# Fitting a nanobody to a helical face of DNA protection during starvation protein 2

How can a binder cover a large aromatic side chain when much of the surrounding surface is charged or polar? This site on DNA protection during starvation protein 2 posed that problem, with a tryptophan set among carboxylates, serines and arginines. Burying nonpolar surface is generally favorable, whereas stripping water from polar groups has a cost that new interactions must repay.

Target sequence: MATTTATAKKSTAPAAPRNKRRPARGGVGAELTKEQNAEQGFQASESLSANLQRVLVDLIELSLQGKQAHWNVVGTNFRDTHLQLDEIIEAAREFADTVAERMRALHALPDGRSDVVAETTTLPEIPQGEIATSEVVDLMTERLDDVATTCRDVHDDVDEEDPTSADILHTILERVEQLSWMVSAENRTPRR

Starting nanobody sequence: DVQLVESGGGLVHPGGSLRLSCAASGRTDDDMTMGWFRQAPGKDREFVAAIGGIGGFTYYADSVQGRFTISRDNDKNSVYLQMNSLKPEDTAVYYCAARGRDSGDGKNSIKFYWGRGTQVTVSS

In silico complex, binder last:
Amino acid sequence: MATTTATAKKSTAPAAPRNKRRPARGGVGAELTKEQNAEQGFQASESLSANLQRVLVDLIELSLQGKQAHWNVVGTNFRDTHLQLDEIIEAAREFADTVAERMRALHALPDGRSDVVAETTTLPEIPQGEIATSEVVDLMTERLDDVATTCRDVHDDVDEEDPTSADILHTILERVEQLSWMVSAENRTPRR
Amino acid sequence: DVQLVESGGGLVHPGGSLRLSCAASGRTDDDMTMGWFRQAPGKDREFVAAIGGIGGFTYYADSVQGRFTISRDNDKNSVYLQMNSLKPEDTAVYYCAARGRDSGDGKNSIKFYWGRGTQVTVSS
Repeated sequence: MATTTATAKKSTAPAAPRNKRRPARGGVGAELTKEQNAEQGFQASESLSANLQRVLVDLIELSLQGKQAHWNVVGTNFRDTHLQLDEIIEAAREFADTVAERMRALHALPDGRSDVVAETTTLPEIPQGEIATSEVVDLMTERLDDVATTCRDVHDDVDEEDPTSADILHTILERVEQLSWMVSAENRTPRR
Repeated sequence: DVQLVESGGGLVHPGGSLRLSCAASGRTDDDMTMGWFRQAPGKDREFVAAIGGIGGFTYYADSVQGRFTISRDNDKNSVYLQMNSLKPEDTAVYYCAARGRDSGDGKNSIKFYWGRGTQVTVSS
């Protein structure tokens, strides 16, 4: 099967709904006293830190599941699927770095330890073992959509405190939704 | 099930314009991503453009960027492809596609729906 790939261009950023968040383990500092805030300058609140940590762990998990699928995919067109998975993995890793660096600029502590990621990610577990190409498409499309949902869930609270972080979320949303459409469409194009 | 019906294809001279329409009916959701693919004779079907549901982000193939514009009217469950500055290379059957999720017995599977296609011919 020949695959057709194309670069997509983004247009608008969505508004994200408010959501209750699960505290991130080890990635969220204690609330600072007024004196500590004055001495350290601009500081992320506990809420901002927790919201960015939620995005971080889902991006890390996306990259891990992308690799898991990459190693274990079987069936027709696995080479094209490998290329798509490589794009997802690369984007997830680049965005995780961007989010973590923003957290550090805001004096928050990113926490990407494997046990923290496993305990706090919102992404569903990926099956163990061999995965058919069509199933990889469904699984990764769902995970990409879940990352987009997390970004939308935290967006308004993030934007209220730190618009620069919200701009980062917009960039993530646009790329993740682009990848989701492209992955989902390729295995479902009818043959003529 | 979702049914997609394309219209607006035809014959135009190079440099001309056409507007394709795709009407969706049946079990439609506002958050369905919709888009266009095309297939030229003897070639594989290729992506042209897509528009997201709630967020409304648009995506274009490099070969059509700047010339084609996708838009959506949720009240009419329709998506449109405005094609300007048409080239002979744009000659193809254009297919509407829609992506949704099946929320049935908890599997949440991705479903794709395809139209029958509409012919676009760009010729002197």

All structures, and all verdicts on whether a mutation strengthened or weakened binding, were computed rather than measured. Residues are numbered sequentially along each chain, not by an antibody scheme, and every mutation was in the binder.

In the starting model, binder residues T33, F37, F47, A50, R99 and F112 surrounded target W181. The binder's F57 and Y59 lay further along the same helix, while its R99 and R101 formed salt bridges with target D145. Each trial was built on and compared with the best design so far, called the incumbent.

## Trial 1: F57V

F57V, in CDR2, lowered predicted affinity. The phenylalanine had rested against target L173 and E174, and the variant could not be placed reliably on the target. A short, branched valine probably could not reach the surface that the ring had covered. The starting design remained the incumbent.

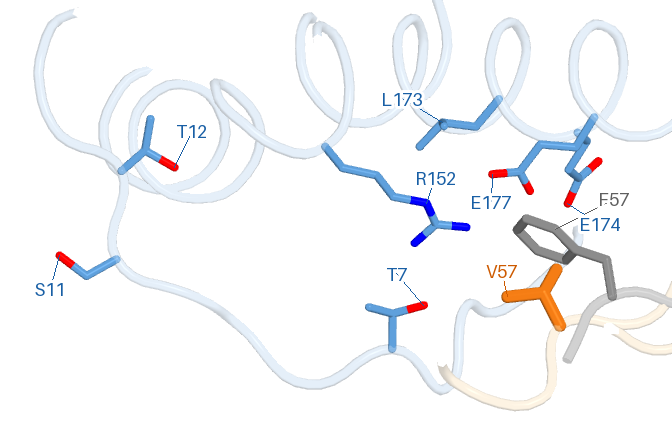
F57V is shown near target L173, E174 and E177, with the old side chain in gray, the new one in orange and target residues in blue. In every panel, a dashed line is a polar contact in that particular model; only those that persist from model to model count as bonds in the text.

## Trial 2: Y59R/R101H

The pair Y59R/R101H underperformed in silico and was dropped. In CDR2, Y59 had lain against target E177 and Q178, and in CDR3, R101 had paired with target D145. Arginine might seem suited to an acidic neighborhood, but no dependable binding mode emerged. Losing the tyrosine ring or trading a positive charge for a mostly neutral histidine could each have been responsible.

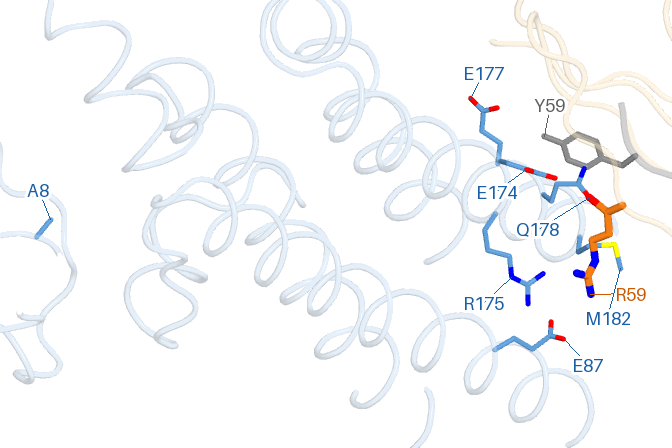
Y59R is shown with target E174, R175, E177 and Q178.

## Trial 3: T33P/G56Y/R99L

With T33P/G56Y/R99L, predicted affinity fell. T33 in CDR1 had touched target W181, while G56 in CDR2 had no regular partner. R99 in CDR3 had linked target D145, S180 and S184 through polar bonds that a leucine side chain cannot make. Proline and the loss of glycine could also have strained the loops. The variant's placement was uncertain, leaving the cause open, and nothing was kept.

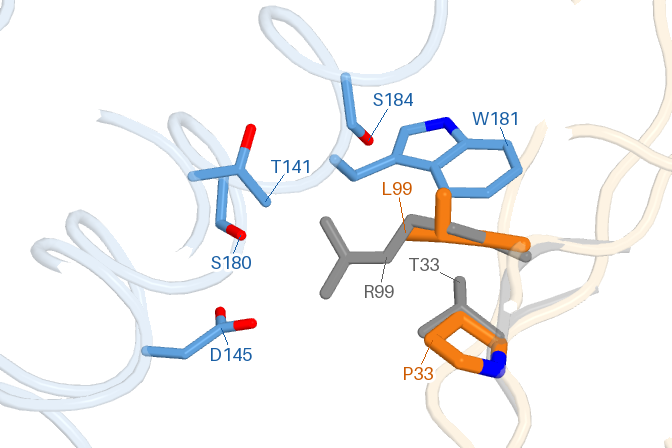
R99L and T33P are overlaid on the earlier design's pose beside target D145, S180, W181 and S184.

## Trial 4: T33I/Y59F

Predicted affinity was higher for T33I/Y59F, which became the incumbent. The binder shifted, although I33 still met target W181 and F59 still met target E177 and Q178. Both mutations removed a hydroxyl while preserving the general shape, which may have made these side chains cheaper to bury. The unchanged partners did not reveal which mutation mattered.

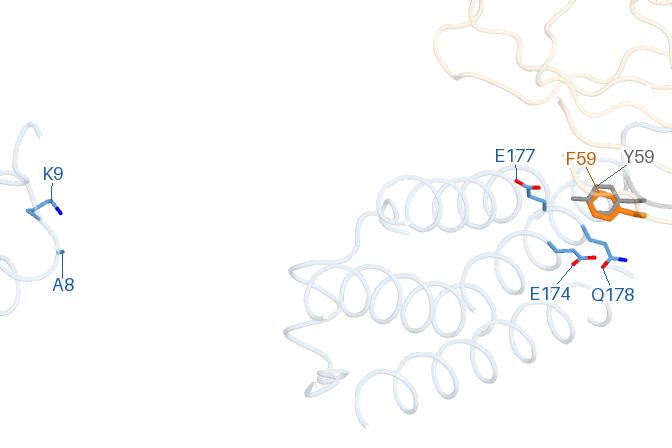
Y59F is shown beside target E174, E177 and Q178.

## Trial 5: A97S/R99Y

A97S/R99Y, both in CDR3, was predicted to diminish binding sharply and was discarded. A97 had only grazed target W181, whereas R99 had leaned on that ring while bonding to nearby polar groups. Modelling gave no trustworthy complex. A rigid tyrosine may have fitted poorly where arginine could bend, and serine may have put an unpaired hydroxyl beside the tryptophan.

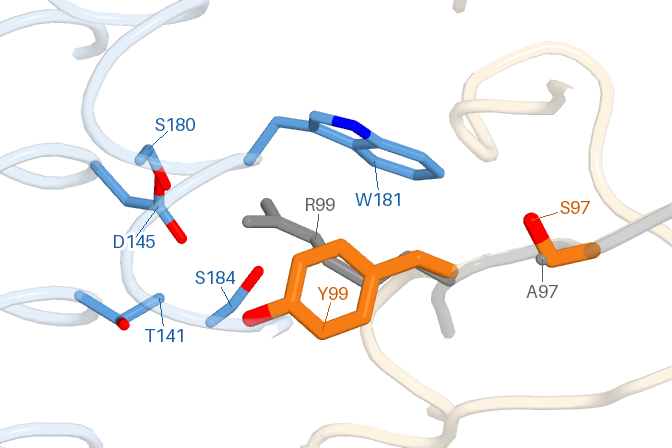
R99Y and A97S are laid onto the earlier design's pose with target D145, S180, W181 and S184.

## Trial 6: F57L/R99K

Predicted affinity was lower with F57L/R99K, so the incumbent stood. L57 kept target E174 but lost L173 and E177. K99 preserved the salt bridge to target D145 and a hydrogen bond to S180, but no longer bonded to S184 or the S180 backbone. Both substitutions were chemically conservative, yet each gave up interactions that might explain the decline.

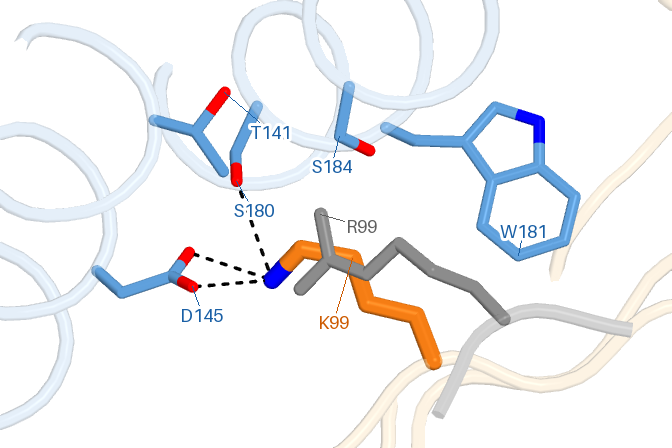
R99K is shown among target T141, D145, S180, W181 and S184.

## Trial 7: F57H/F59T/F112I

The combination F57H/F59T/F112I underperformed by a wide margin in silico and was set aside. F57 and F59 had covered the target helix between L173 and Q178, and F112 in CDR3 had covered target W181, S184, A185 and R188. The variant found no convincing orientation, plausibly because smaller or more polar side chains thinned the packing in both regions at once.

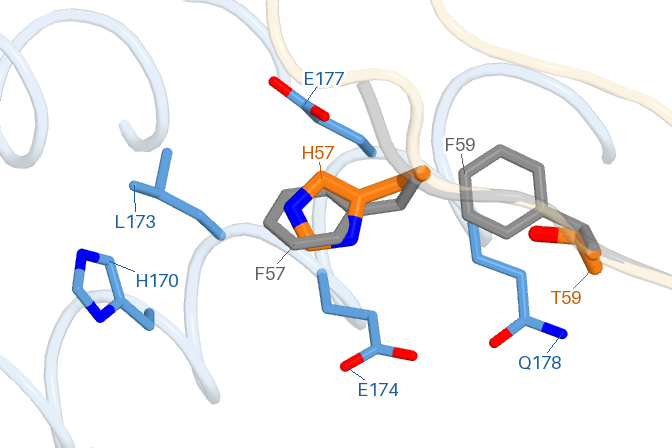
F59T and F57H are superimposed on the earlier design's pose near target L173, E174, E177 and Q178.

## Trial 8: R99M

R99M was predicted to boost binding and was carried forward. Methionine gave up the salt bridge to target D145 and the hydrogen bonds to S180 and S184, and simply nestled against S180 and W181. Elsewhere, binder I33 gained contact with target E177, and binder R101 reached target E142 and hydrogen-bonded to its backbone.

Arginine's polar bonds may not have repaid the cost of burying its charge. Methionine offered a similarly flexible, unbranched chain without that cost, a reminder that a salt bridge need not be a net benefit.

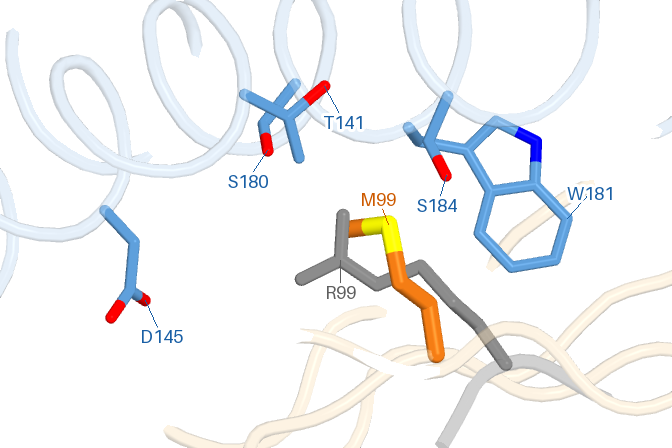
R99M is shown with target D145, S180, W181 and S184.

## Trial 9: G52S/I54F/S103D

With G52S/I54F/S103D, predicted affinity rose, and all three mutations joined the incumbent. In CDR2, S52 hydrogen-bonded to target E177, which glycine had scarcely reached. F54 kept isoleucine's contact with target R152 and extended to H155 and L173. Nearby, binder F57 exchanged target E177 for H170 and L173, and binder F59 exchanged target M182 for E174.

Position 103 in CDR3 made no lasting contact before or after. The CDR2 mutations were therefore the likelier contributors, although none was tested alone.

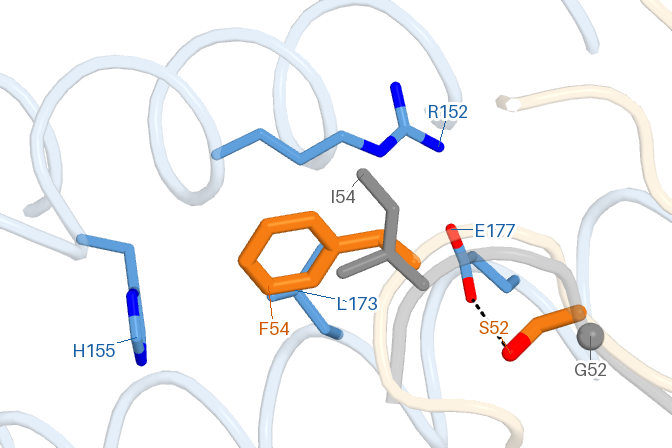
I54F and G52S are shown with target R152, H155, L173 and E177.

## Trial 10: F59Y/M99Q

F59Y/M99Q was expected to reduce affinity greatly and was rejected. Y59 added a hydrogen bond to target E177, and Q99 bonded to target S180 and S184 while still touching W181. Binder R101, however, lost its packing against target E142. As trials 4 and 8 had suggested, polar groups at these positions may have cost more in lost hydration than their hydrogen bonds returned.

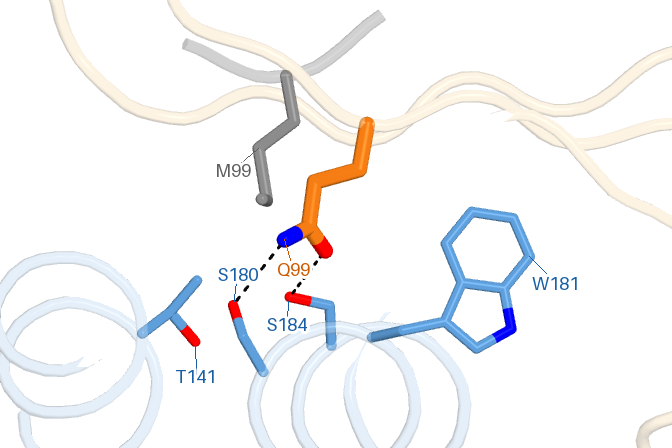
M99Q is shown beside target T141, S180, W181 and S184.

## Trial 11: F57A/T58H/F59Q

Predicted affinity fell steeply with F57A/T58H/F59Q, and the incumbent was retained. The CDR2 rings had together covered target H170, L173, E174 and Q178, while T58 between them had no consistent partner. Removing both rings seemed the likeliest cause, but the variant's binding mode was too uncertain to confirm it.

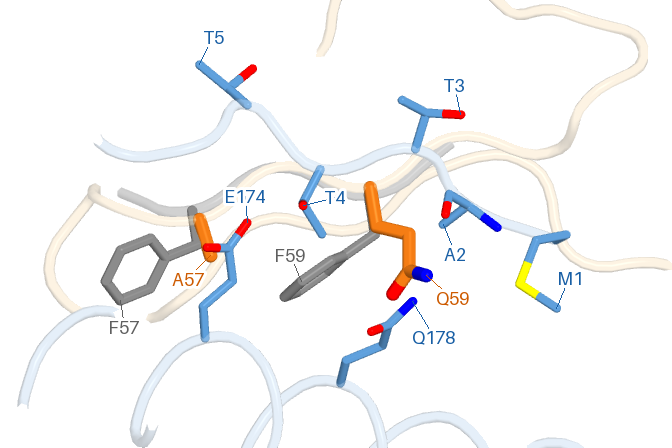
F59Q and F57A are placed on the earlier design's pose with target E174 and Q178.

## Trial 12: A98L

A98L, in CDR3, underperformed in silico and was not kept. Alanine had just brushed target W181, and the larger leucine made no persistent target contact. The binder moved, and its R101 stopped packing against target E142. The added bulk may have disturbed the loop instead of filling a gap.

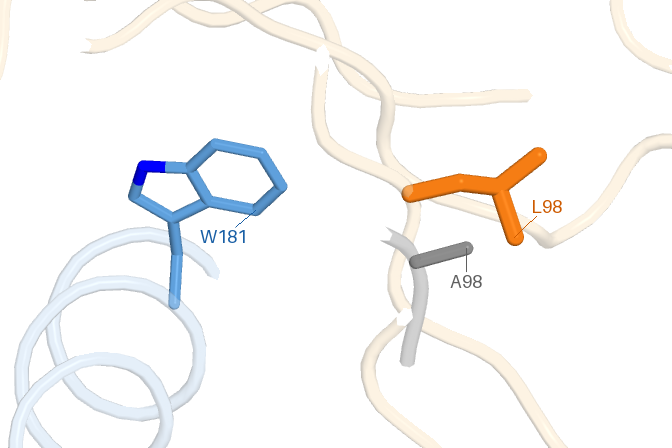
A98L is shown with target W181.

## Trial 13: I33Y/F59T/I110L

For I33Y/F59T/I110L, predicted affinity was much lower, leaving the incumbent in place. I33 had fitted against target E177 and W181, F59 against target E174 and Q178, and I110 in CDR3 against target T141, E142 and D145. With no reliable model of the complex, crowding by tyrosine, loss of the phenyl ring and leucine's different branching all remained possible causes.

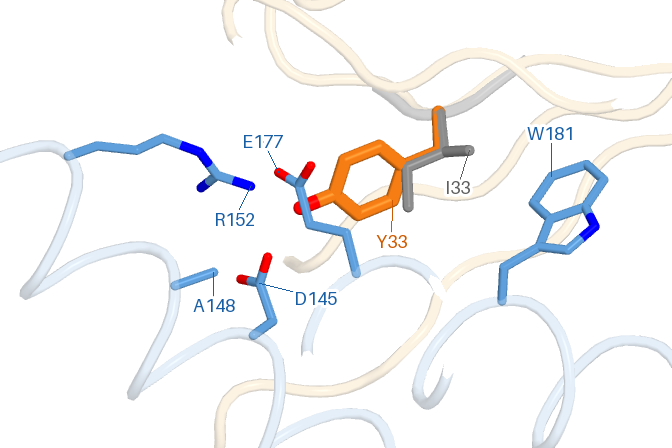
I33Y is overlaid on the earlier design's pose near target D145, R152, E177 and W181.

## Trial 14: F112A

The single mutation F112A was predicted to diminish binding severely and was dropped. Phenylalanine had spanned target W181, S184 and A185, whereas alanine made only glancing contact with target R188, and the binder changed position. Because nothing else was mutated, this was good evidence that the ring helped seat the nanobody in the model.

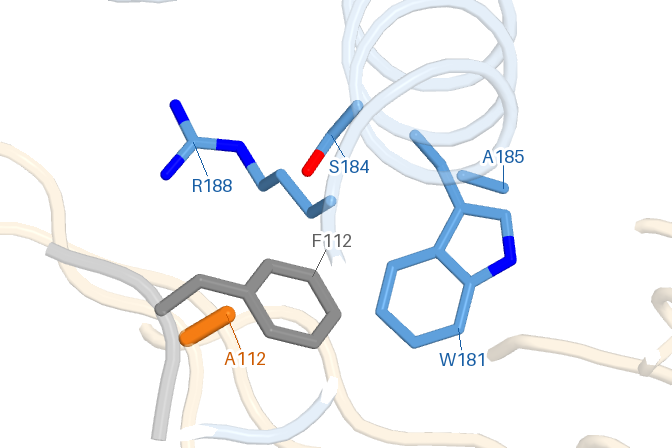
F112A is shown with target W181, S184, A185 and R188.

## Trial 15: F59W

F59W gave lower predicted affinity, so phenylalanine stayed. Tryptophan kept target E174 and Q178 and added E177, but the binder shifted. Its S52 lost the hydrogen bond to target E177, and its R101 lost packing against target E142. The larger ring apparently gained local contact at the expense of the fit elsewhere.

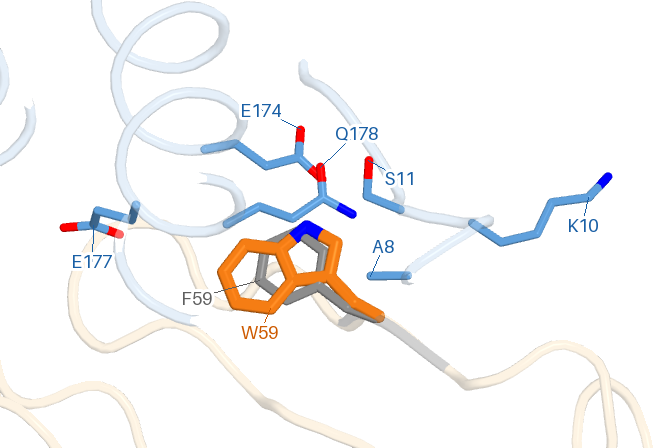
F59W is shown near target E174, E177 and Q178, with the old binder laid onto the new pose.

## Trial 16: I33F/F59G

I33F/F59G was expected to reduce affinity substantially and was not adopted. No well-defined complex was obtained. Phenylalanine may have been too large for the space I33 had filled beside target E177 and W181. Glycine, meanwhile, removed the side chain that had covered target E174 and Q178, and may have loosened the backbone.

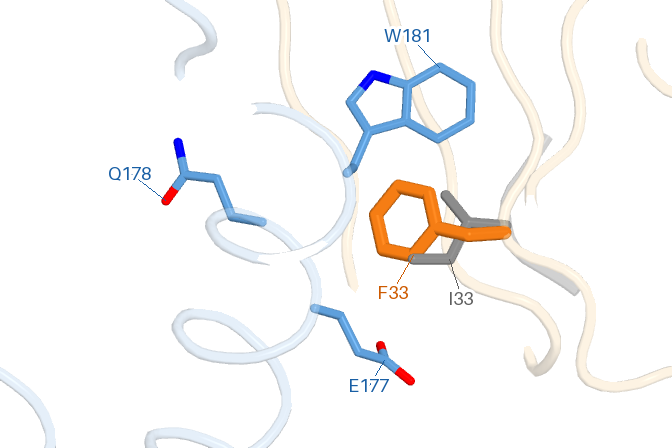
I33F is superimposed on the earlier design's pose with target E177, Q178 and W181.

## Trial 17: G35N

Predicted affinity fell sharply with G35N, in CDR1, and the incumbent was unchanged. Glycine had lain just within reach of target W181, and the variant could not be positioned with confidence. The absence of a side chain probably left room for the tryptophan, room that a polar asparagine would have invaded.

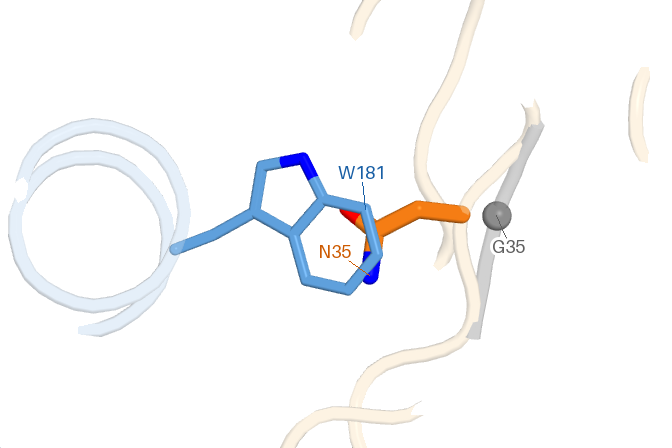
G35N is laid onto the earlier design's pose beside target W181.

## The final design and what this target wants

The best design was the one from trial 9, carrying T33I/G52S/I54F/Y59F/R99M/S103D. Its predicted affinity was far higher than that of the starting nanobody, and its interface was modelled with confidence.

Final nanobody sequence: DVQLVESGGGLVHPGGSLRLSCAASGRTDDDMIMGWFRQAPGKDREFVAAISGFGGFTFYADSVQGRFTISRDNDKNSVYLQMNSLKPEDTAVYYCAAMGRDDGDGKNSIKFYWGRGTQVTVSS

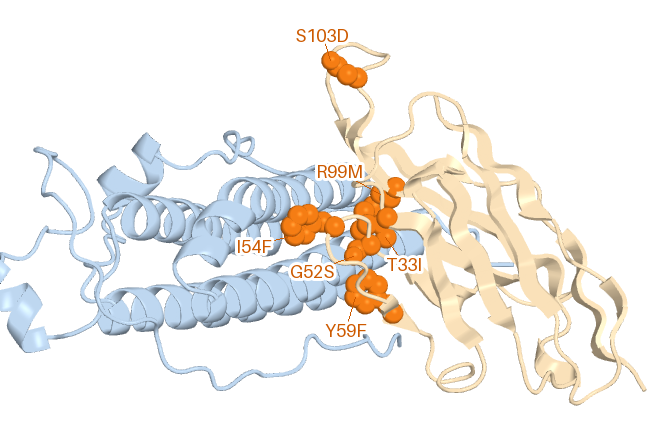
The whole final complex is shown with the target in pale blue, the binder in pale orange and the side chains that differ from the start as orange spheres.

The predictions favored a close, nonpolar enclosure for target W181, formed by binder I33, F37, F47, A50, A97, M99 and F112. Single mutations supported flexible methionine at 99, an aromatic ring at 112, glycine at 35 and alanine at 98. Isoleucine at 33 had support only in combination.

Along the adjoining helical surface, the favored binder carried phenylalanines at 54, 57 and 59, with separate evidence for the last two. Its polar bonds lay outside the tryptophan enclosure, where S52 met target E177 and R101 met target D145, D146 and the E142 backbone. Binder D31, R45 and I110 completed the rim.

The predictions disfavored shrinking the rings at binder positions 57 and 112, adding bulk at 35, 59 or 98, and making 59 and 99 polar together, even when that added hydrogen bonds. Overall, they favored nonpolar side chains sized to fit at the center, with polar partners placed around them.